Target: DUF559 domain-containing protein from Sphingomonadales, in the form used here: MPRDLSKARELRDNLSLPEGLLWRLLKGSPDGVHFRSQHPIGDYVLDFYCAKAKVAFEIDGIAHDMGDRPERDAARDAWLKGLGIEVVRIPATDVLKSPEDVAESIVRYCKR
Starting nanobody, with residues counted sequentially along the chain: EVQLVESGGGLVQAGGSLRLSCVASGIDVSEEVLAWYRQPPGNERDWVATIYDTEIYYADSVKGRFTVSRDNAKNTLYLQMNSLEPEDTATYYCWDYIELIWGQGTLVTVSS

Modelled complex:
Amino acid sequence: MPRDLSKARELRDNLSLPEGLLWRLLKGSPDGVHFRSQHPIGDYVLDFYCAKAKVAFEIDGIAHDMGDRPERDAARDAWLKGLGIEVVRIPATDVLKSPEDVAESIVRYCKR
Amino acid sequence: EVQLVESGGGLVQAGGSLRLSCVASGIDVSEEVLAWYRQPPGNERDWVATIYDTEIYYADSVKGRFTVSRDNAKNTLYLQMNSLEPEDTATYYCWDYIELIWGQGTLVTVSS
């Protein structure tokens, strides 16, 4: 019988692969911690945001994030910190290595 | 039933090349989220590379030396390994992020 392909295709919903793998684990509000994906705030869109903890988690891609944009990232981070929002960056490779370990760490961080 | 079967491992001298195959059944490699991992003797399994659609990610330790590709007609994932080093000695596994299935592995030994 043909396999239902919809599981894999859910990852294409405007998210990169590492973001999609992580969102599958975060969208169910693990341990009661609620996250938003692609959360708009000011002129920016945050990869994942936990409003209760006021922490944004940003996935740094390997292929195209070479650090040639440190000034733009610094300005955004400073603006967000002015709103009381902490920014935590996570390498895409960590997500690919174990999305489950990353999700567990993120949830633990928000519950601190 | 989803199965992943690796082959192509063997003994190779440092500087040499080897191509591994992962033949899949029960899934379509063109639509699935698949990875290569490796487990060096006496160590934990390490992430090597991941492919989904047109996105391909590599661990820093293999970038530029290893290439992932697919043959959709054969439902097969490949790992082309060039410029092999003794540190590449490991059992290589294919992994499916969606079905959570490992292959049985294929041993690669790189001699100095």
């Amino acid at each position: 019988m043909p396999r239902d392909l919809s599981k894999a295709r859910e990852l294409r919903d405007n998210l990169s692969l590492p973001e999609g793998l992580l969102w599958r684990l975060l969208k169910g509000s693990p341990d009661g911690v609620h996250f938003r994906s692609q959360h708009p705030i000011g002129d920016y869109v945050l990869d994942f945001y936990c409003a209760k903890a006021k922490v944004a988690f940003e996935i740094d891609g390997i292929a195209h994030d070479m650090g040639d944009r440190p000034e733009r990232d610094a300005a955004r981070d400073a603006w967000l910190k002015g709103l009381g929002i902490e920014v935590v960056r996570i390498p895409a490779t960590d997500v690919l290595k174990s999305p489950e370990d990353v999700a567990e760490s993120i949830v633990r961080y928000c519950k601190r | 039933e989803v199965q992943l079967v690796e082959s192509g491992g063997g003994l190779v001298q440092a500087g040499g090349s080897l191509r591994l195959s992962c033949v899949a059944s029960g899934i379509d490699v063109s639509e699935e989220v698949l990875a290569w991992y490796r487990q060096p003797p006496g160590n934990e399994r390490d992430w090597v590379a991941t492919i989904y659609d047109t996105e391909i990610y590599y661990a820093d330790s293999v970038k530029g030396r290893f290439t992932v590709s697919r043959d959709n007609a054969k439902n097969t994932l490949y790992l082309q390994m060039n410029s092999l080093e003794p540190e590449d000695t490991a059992t290589y596994y294919c992994w499916d992020y969606i079905e959570l299935i490992w292959g049985q592995g294929t041993l690669v030994t790189v001699s100095s």
The structures and binding effects described here were all computed, not measured, and any of them could be wrong.

The first mutant was I27Y+E31Q+V33F+T50I, made on the starting design. In CDR1, I27 had rested against the target's R3, E31 had formed salt bridges with its R9 and R12, and V33 had sat against its L17. In CDR2, T50 had touched the target's L96. The four replacements were predicted to leave the nanobody about as good a binder as before, so none was carried forward. Y27, F33 and I50 kept their predecessors' contacts, and I50 added K97, while Q31 held nothing steadily. The whole binder also shifted: W47 lost T93 and L96, and Y52 gained P18 and L96 but lost its hydrogen bond to the backbone of A8. These gains and losses may have roughly cancelled.

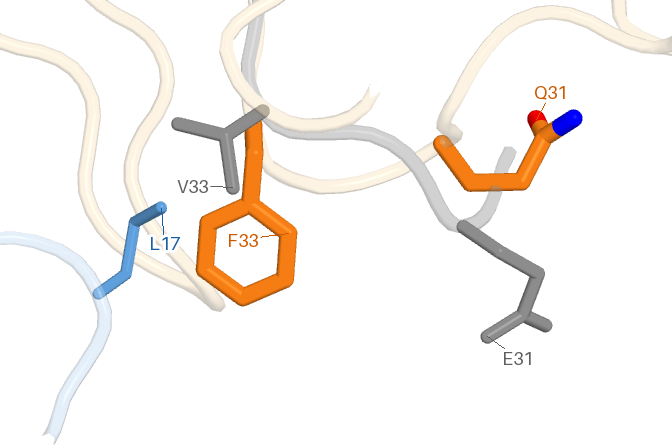
Close-up of E31Q and V33F beside the target's L17, with old side chains in gray, new ones in orange and the target in blue, the old binder being laid onto the new pose. These views use one predicted model apiece and draw its polar contacts as dashes; the description keeps to bonds found in a majority of the models.

The next mutant, D53Q, changed a CDR2 residue that had paired its negative charge with the target's R12. It was predicted to gain affinity for the target, and it became the current lead. Q53 made no steady contact, and neighboring Y52 let go of R12 as well. The contacts alone did not explain a gain that came with lost interactions; perhaps the charge pair had cost about as much to bury as it returned.

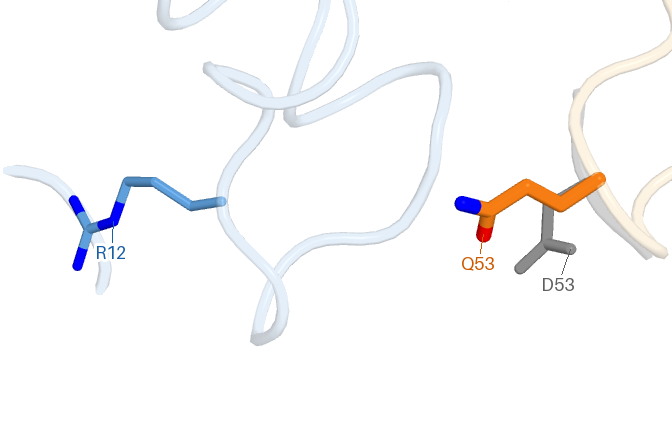
Close-up of D53Q with the target's R12.

Y57R was then made on the D53Q lead. Y57, in CDR2, had lain against the target's L17, I62 and L96, a nonpolar patch. Within the binder, this single replacement was predicted to decrease affinity for the target by a wide margin, and the lead stood. The model no longer settled on a dependable placement for the nanobody, so R57 had no contacts worth reading. A likely reason is that a charged side chain was a poor substitute for an aromatic ring among nonpolar neighbors.

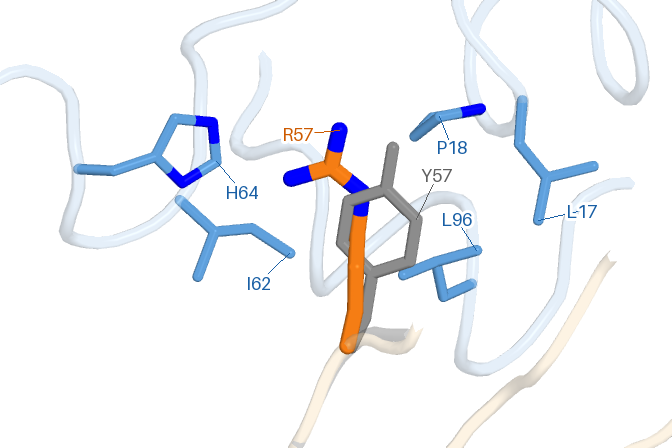
Close-up of Y57R, the variant laid onto the earlier design's pose, with the target's L17, P18, I62, H64 and L96.

I98L exchanged one CDR3 residue for another of the same size and polarity. I98 had touched the target's K7, A8 and R24. It seemed from the prediction that I98L left affinity where it was, and the lead was unchanged. L98 kept all three contacts, as might be expected of so similar a side chain, although E31 lost its salt bridge with R9.

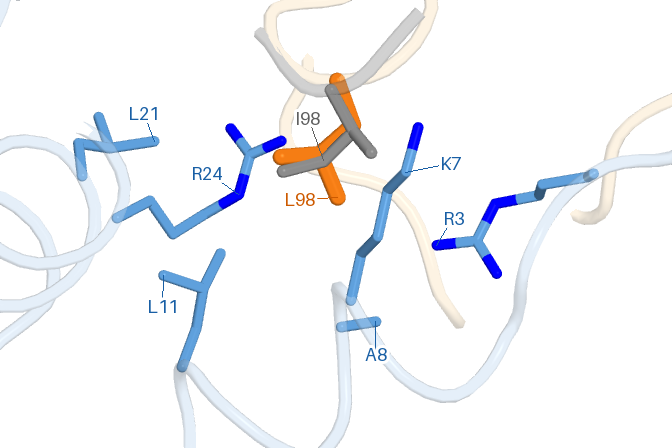
Close-up of I98L with the target's R3, K7, A8, L11, L21 and R24.

D28K+E31Q altered the charge of CDR1. In the current lead, D28 was only lightly in contact with the target's R3 and L5, and E31 held a salt bridge with R9. The flag on D28K+E31Q was a predicted no-op for affinity, and neither replacement was kept. K28 found no steady partner, and Q31 made only slight contact with D4 and S6. The salt bridge from E31 therefore seemed to have been contributing little.

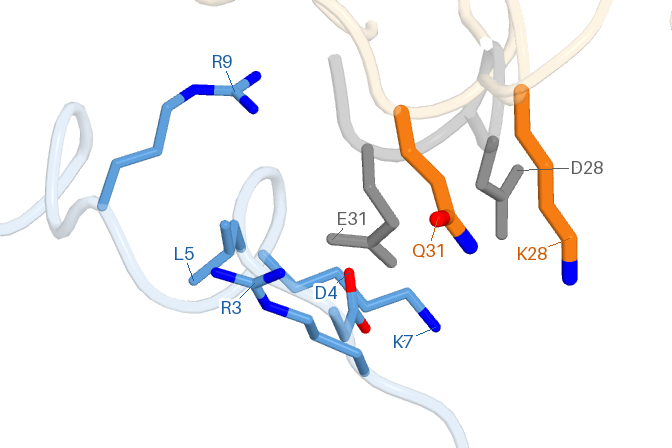
Close-up of D28K and E31Q with the target's R3, D4, L5, K7 and R9.

D28L+Y52R+Y97D+L100F spanned all three loops. D28 grazed R3 and L5; Y52, in CDR2, lay on L11 and L17; Y97, in CDR3, lay on L21, L96 and P99 and hydrogen-bonded to the backbone of L96; L100, also in CDR3, was just within reach of E100. Judged against the current lead, the mutant's predicted hold on the target was far looser, and the lead stayed. No reliable arrangement of the two proteins emerged. Two tyrosines had given way to charged residues at nonpolar contacts, a plausible cause, but the four effects could not be separated.

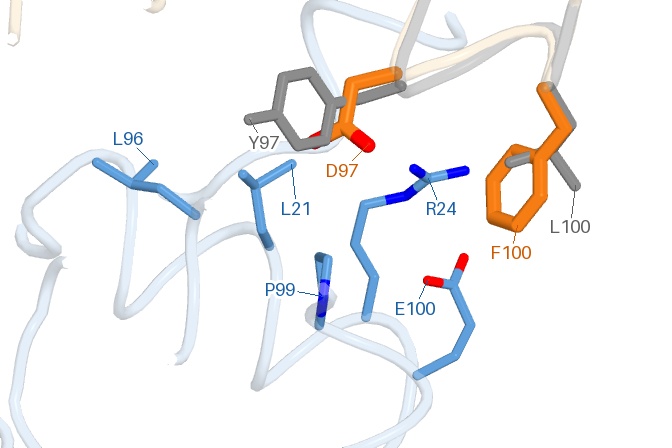
Close-up of Y97D and L100F, the variant laid onto the earlier design's pose, with the target's L21, R24, L96, P99 and E100.

G26N changed a CDR1 glycine that had made only a glancing contact with the target's R3. The replacement was predicted to leave the nanobody an equally good binder, and it was not adopted. N26 made no steady contact with the target, which fits a position that had contributed little to begin with.

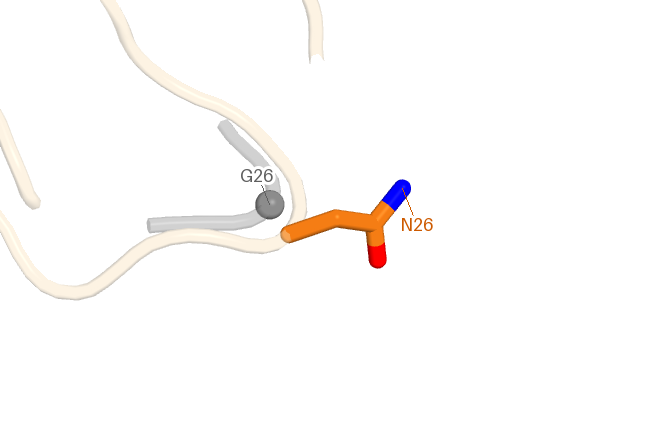
Close-up of G26N, where no target residue is close enough to be drawn.

E31Q+V33I+I98L+L100K combined two replacements seen before with two new ones. E31 had its salt bridge with R9, V33 touched L17 and L21, I98 touched K7, A8 and R24, and L100 was barely in contact with E100. This mutant was predicted to gain affinity for the target, and all four replacements entered the current lead beside D53Q. K100 now formed a salt bridge with the target's E100, I33 kept both leucines, L98 kept only R24, and Q31 touched nothing steadily. The new pairing of opposite charges probably helped, but the gain belonged to the set.

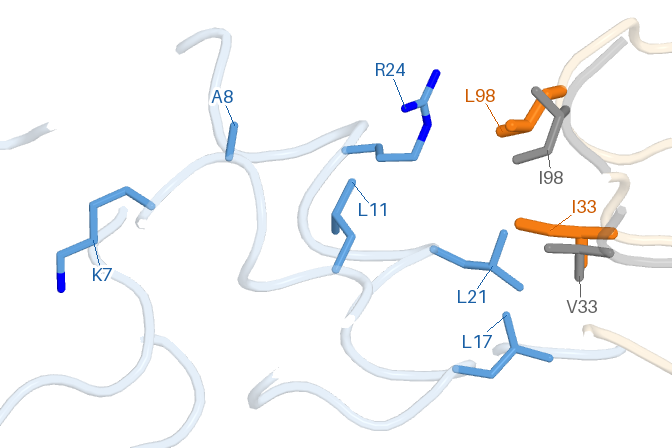
Close-up of V33I and I98L with the target's K7, A8, L11, L17, L21 and R24.

Y52E+E55D+Y97I+L98G was built on that new lead. Y52 lay on L17; E55, in CDR2, also lay on L17 and hydrogen-bonded to its backbone; Y97 held L21, L96 and P99, along with the backbone of L96; and L98 touched R24. Together, these changes were predicted to decrease the binder's affinity for the target severely, and the lead stood. The computed complex gave no trustworthy position for any of the four new residues. The set removed two aromatic rings and most of the side chain at 98, which may have stripped away too much contact surface, though no one change could be blamed.

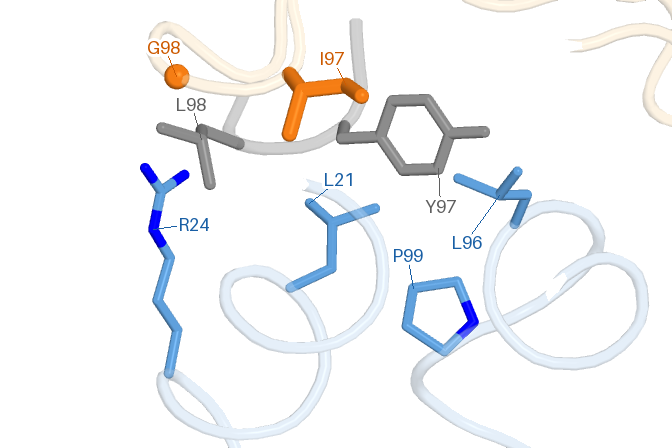
Close-up of Y97I and L98G with the target's L21, R24, L96 and P99.

D28I+E55Q+L98I+K100L followed. D28 had no steady contact in the current lead, E55 held L17 and its backbone, L98 touched R24, and K100 was paired with the target's E100. It would seem, on the prediction, that this mutant left affinity for the target much lower, and nothing was carried forward. Its binding arrangement could not be placed with confidence. Leucine cannot replace lysine's charge opposite E100, which may have contributed, but three other changes came with it.

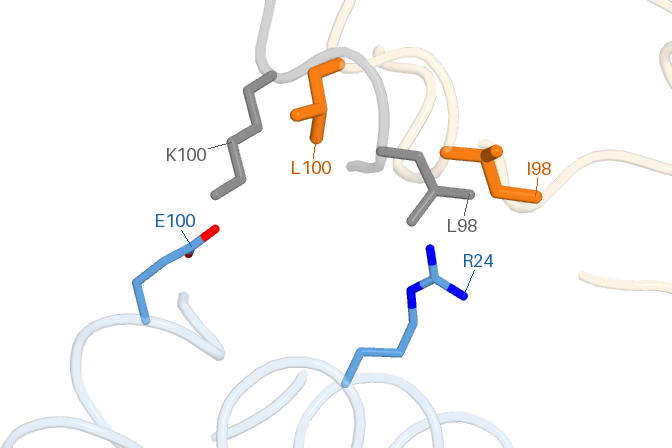
Close-up of L98I and K100L with the target's R24 and E100.

Y97D+L98N changed two adjacent CDR3 residues. Y97 lay on L21, L96 and P99 and hydrogen-bonded to the backbone of L96, while L98 rested on R24. The flag on this pair was a large predicted loss of affinity, and the lead was retained. Neither new residue had a placement that could be relied on. Both were smaller or more polar than what they replaced, a likely handicap at nonpolar contacts, but the pair did not show which mattered more.

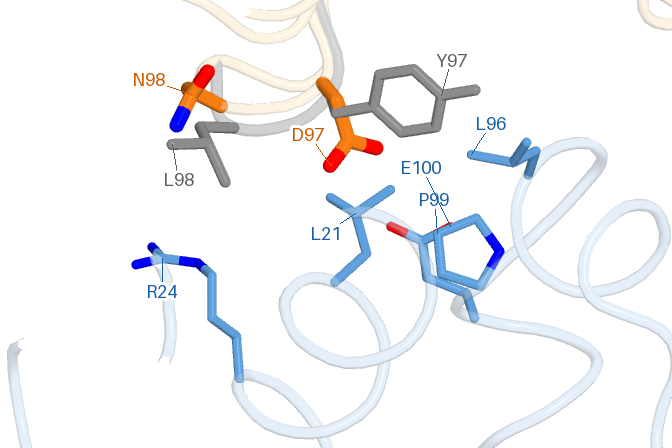
Close-up of Y97D and L98N, the variant laid onto the earlier design's pose, with the target's L21, R24, L96, P99 and E100.

I33L+Y52E+E55Y+L98T touched the L17 contact at three points. I33 lay on L17 and L21, Y52 on L17, and E55 on L17 and its backbone; L98 touched R24. Judged against the current lead, this mutant's predicted hold on the target was far looser, and the lead remained. The model could not fix how the binder sat. Putting a negative charge at 52, where a tyrosine had met a leucine, was one likely problem among four changes.

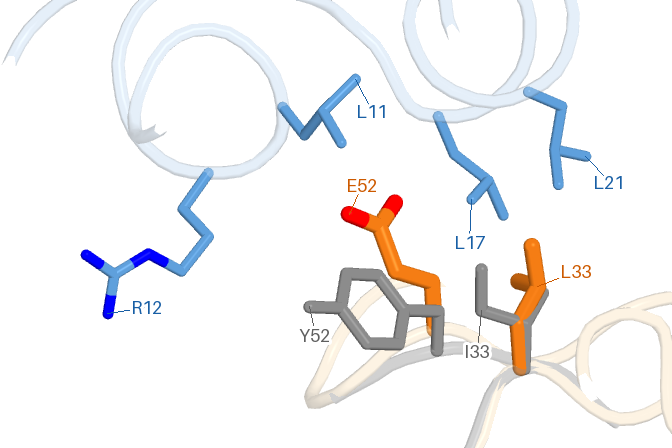
Close-up of I33L and Y52E, the variant laid onto the earlier design's pose, with the target's L11, R12, L17 and L21.

E32N+L98I+E99Q+K100L reused two replacements from an earlier mutant. E32 in CDR1 and E99 in CDR3 had no steady contact in the current lead, L98 touched R24, and K100 was paired with E100. The mutant was predicted to be a much weaker binder, and the lead was kept. I98 now made only slight contact with R24, L100 had lost the salt bridge, and E55 no longer hydrogen-bonded to the backbone of L17. Losing the charge at 100 was a plausible contributor, without being isolated.

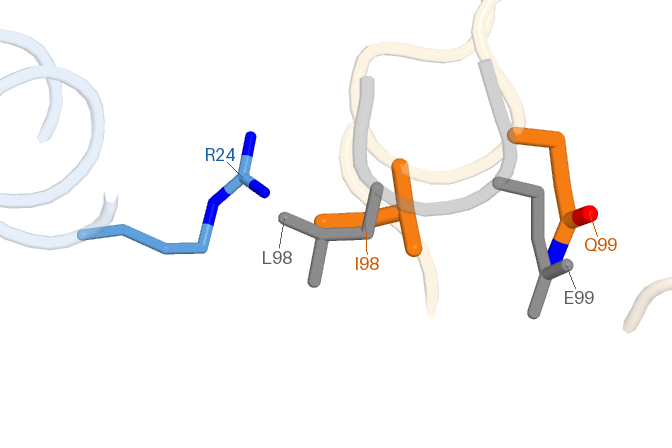
Close-up of L98I and E99Q with the target's R24.

I33V+Y57E changed one residue in CDR1 and one in CDR2. I33 lay on L17 and L21, and Y57 on L17, P18, I62 and L96. The mutant was predicted to lose a great deal of affinity for the target, leaving the lead in place. V33 kept L17 but dropped L21, E57 kept I62 and L96 but dropped L17 and P18, and E55 lost its hydrogen bond to the backbone of L17. Both new side chains were smaller, and one was charged, so a thinner nonpolar contact was the likely reason.

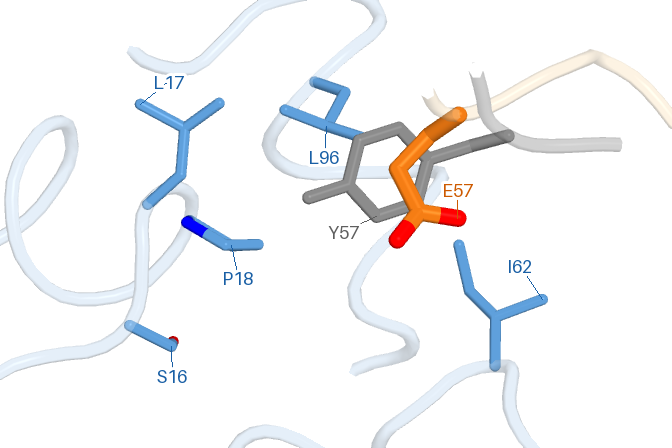
Close-up of Y57E with the target's S16, L17, P18, I62 and L96.

Y52W+E55W+Y57T+L98Y brought in larger aromatic residues at three positions and a smaller, polar one at the fourth. Y52 lay on L17, E55 on L17 and its backbone, Y57 on L17, P18, I62 and L96, and L98 on R24. Within the binder, the set was predicted to decrease affinity for the target sharply, and none of it was retained. No firm placement came out of the model. The added bulk may not have fitted, and threonine could not supply the ring lost at 57, but the blame could not be divided among the four.

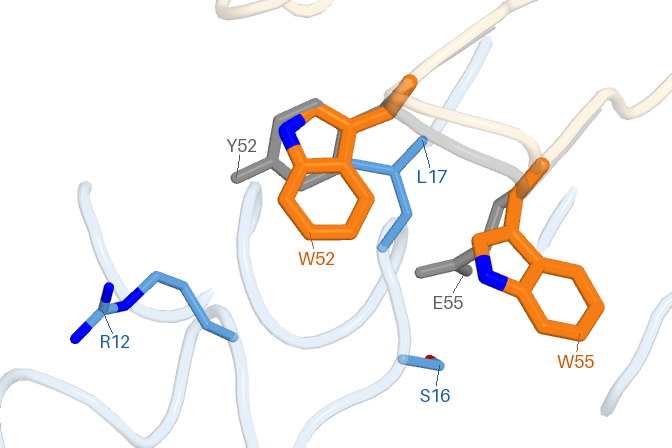
Close-up of Y52W and E55W, the variant laid onto the earlier design's pose, with the target's R12, S16 and L17.

T50I, part of the first mutant, was now made alone on the current lead, where T50 touched the target's L96. It seemed from the prediction that T50I left affinity far lower, and the lead stood. I50 still touched L96, but Y37, a framework residue, lost its hydrogen bonds to the backbone of L96 and K97. E55 gained contacts with S16 and A63, and Y57 a hydrogen bond to the backbone of A63. The bulkier isoleucine may have disturbed its neighbors.

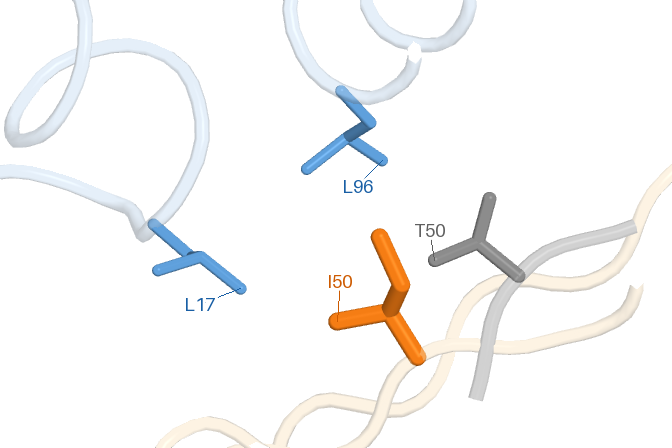
Close-up of T50I with the target's L17 and L96.

G26N+D28K joined two CDR1 replacements, each tried earlier without effect, G26N by itself and D28K beside E31Q. Neither G26 nor D28 had a steady contact in the current lead. The flag on G26N+D28K was a predicted gain in affinity, and both entered the lead. The backbone of N26 now hydrogen-bonded to the backbone of R3, K28 lay against P2, and E99 gained contact with K7. These added contacts at the target's N-terminal stretch probably helped, though the two replacements were not separated on this background.

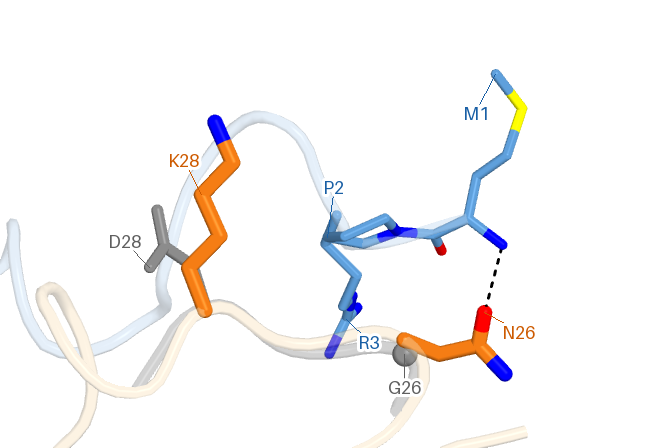
Close-up of G26N and D28K, the old binder laid onto the new pose, with the target's M1, P2 and R3.

I33L+T50I+Y57N+Y97S was made on this newest lead. I33 lay on A8, L11 and L17, T50 on L96, Y57 on L17, P18 and L96, and Y97 on L21, L96 and P99 with its hydrogen bond to the backbone of L96. Judged against the current lead, the mutant's predicted hold on the target was far looser, and the replacements were dropped. Again, no dependable binding arrangement was found. Two aromatic rings had been exchanged for small polar side chains, a likely cause, but T50I had also done badly alone.

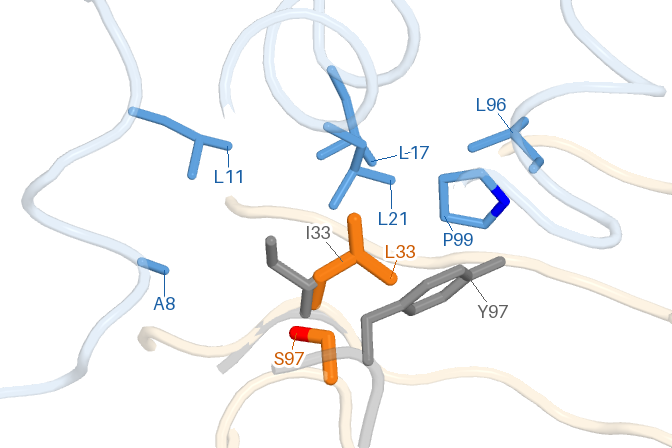
Close-up of I33L and Y97S, the variant laid onto the earlier design's pose, with the target's A8, L11, L17, L21, L96 and P99.

The best design overall was therefore the lead carrying G26N, D28K, E31Q, V33I, D53Q, I98L and L100K. It was predicted to bind far better than the starting design, with moderate confidence in its modelled interface.
Final design: EVQLVESGGGLVQAGGSLRLSCVASNIKVSQEILAWYRQPPGNERDWVATIYQTEIYYADSVKGRFTVSRDNAKNTLYLQMNSLEPEDTATYYCWDYLEKIWGQGTLVTVSS

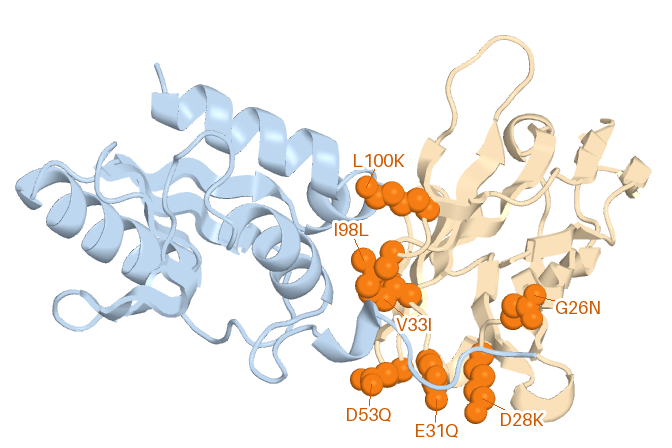
The whole final complex, with the target in pale blue, the binder in pale orange and the side chains that differ from the start as orange spheres.

The predictions favored a binder that covers the target's nonpolar surface around L17, L21, L96 and P99 with well-fitted side chains. Aromatic residues were favored at 57 and 97. Y57R failed alone, and every other replacement at these two positions fell in a mutant that did much worse. Y52 and E55 also looked worth keeping, the latter for its hydrogen bond to the backbone of L17, but their replacements were only ever tested in groups. Position 50 favored threonine in the later lead, although isoleucine had passed without harm in the first mutant. Y37 and W47 held L96 and K97 in the final model and were never varied.

At 33, a medium-sized nonpolar residue was favored, with isoleucine in the best design. At 98, exchanging isoleucine for leucine made no predicted difference when tested alone; the polar, tiny or aromatic substitutes appeared only in failing groups. Lysine at 100 suited the target's E100, and both mutants that removed it did much worse, each time with other changes. E99 faced R3 and K7 in the final model, which makes an acid there reasonable but unproven.

Not every charge pair was worth preserving: D53Q gave up its salt bridge and was still predicted to improve binding, and E31Q was tolerated or better in every set that included it. The predictions advised most strongly against placing charge or small polar groups where the tyrosines meet the nonpolar surface, and against adding bulk at 50 without checking its neighbors.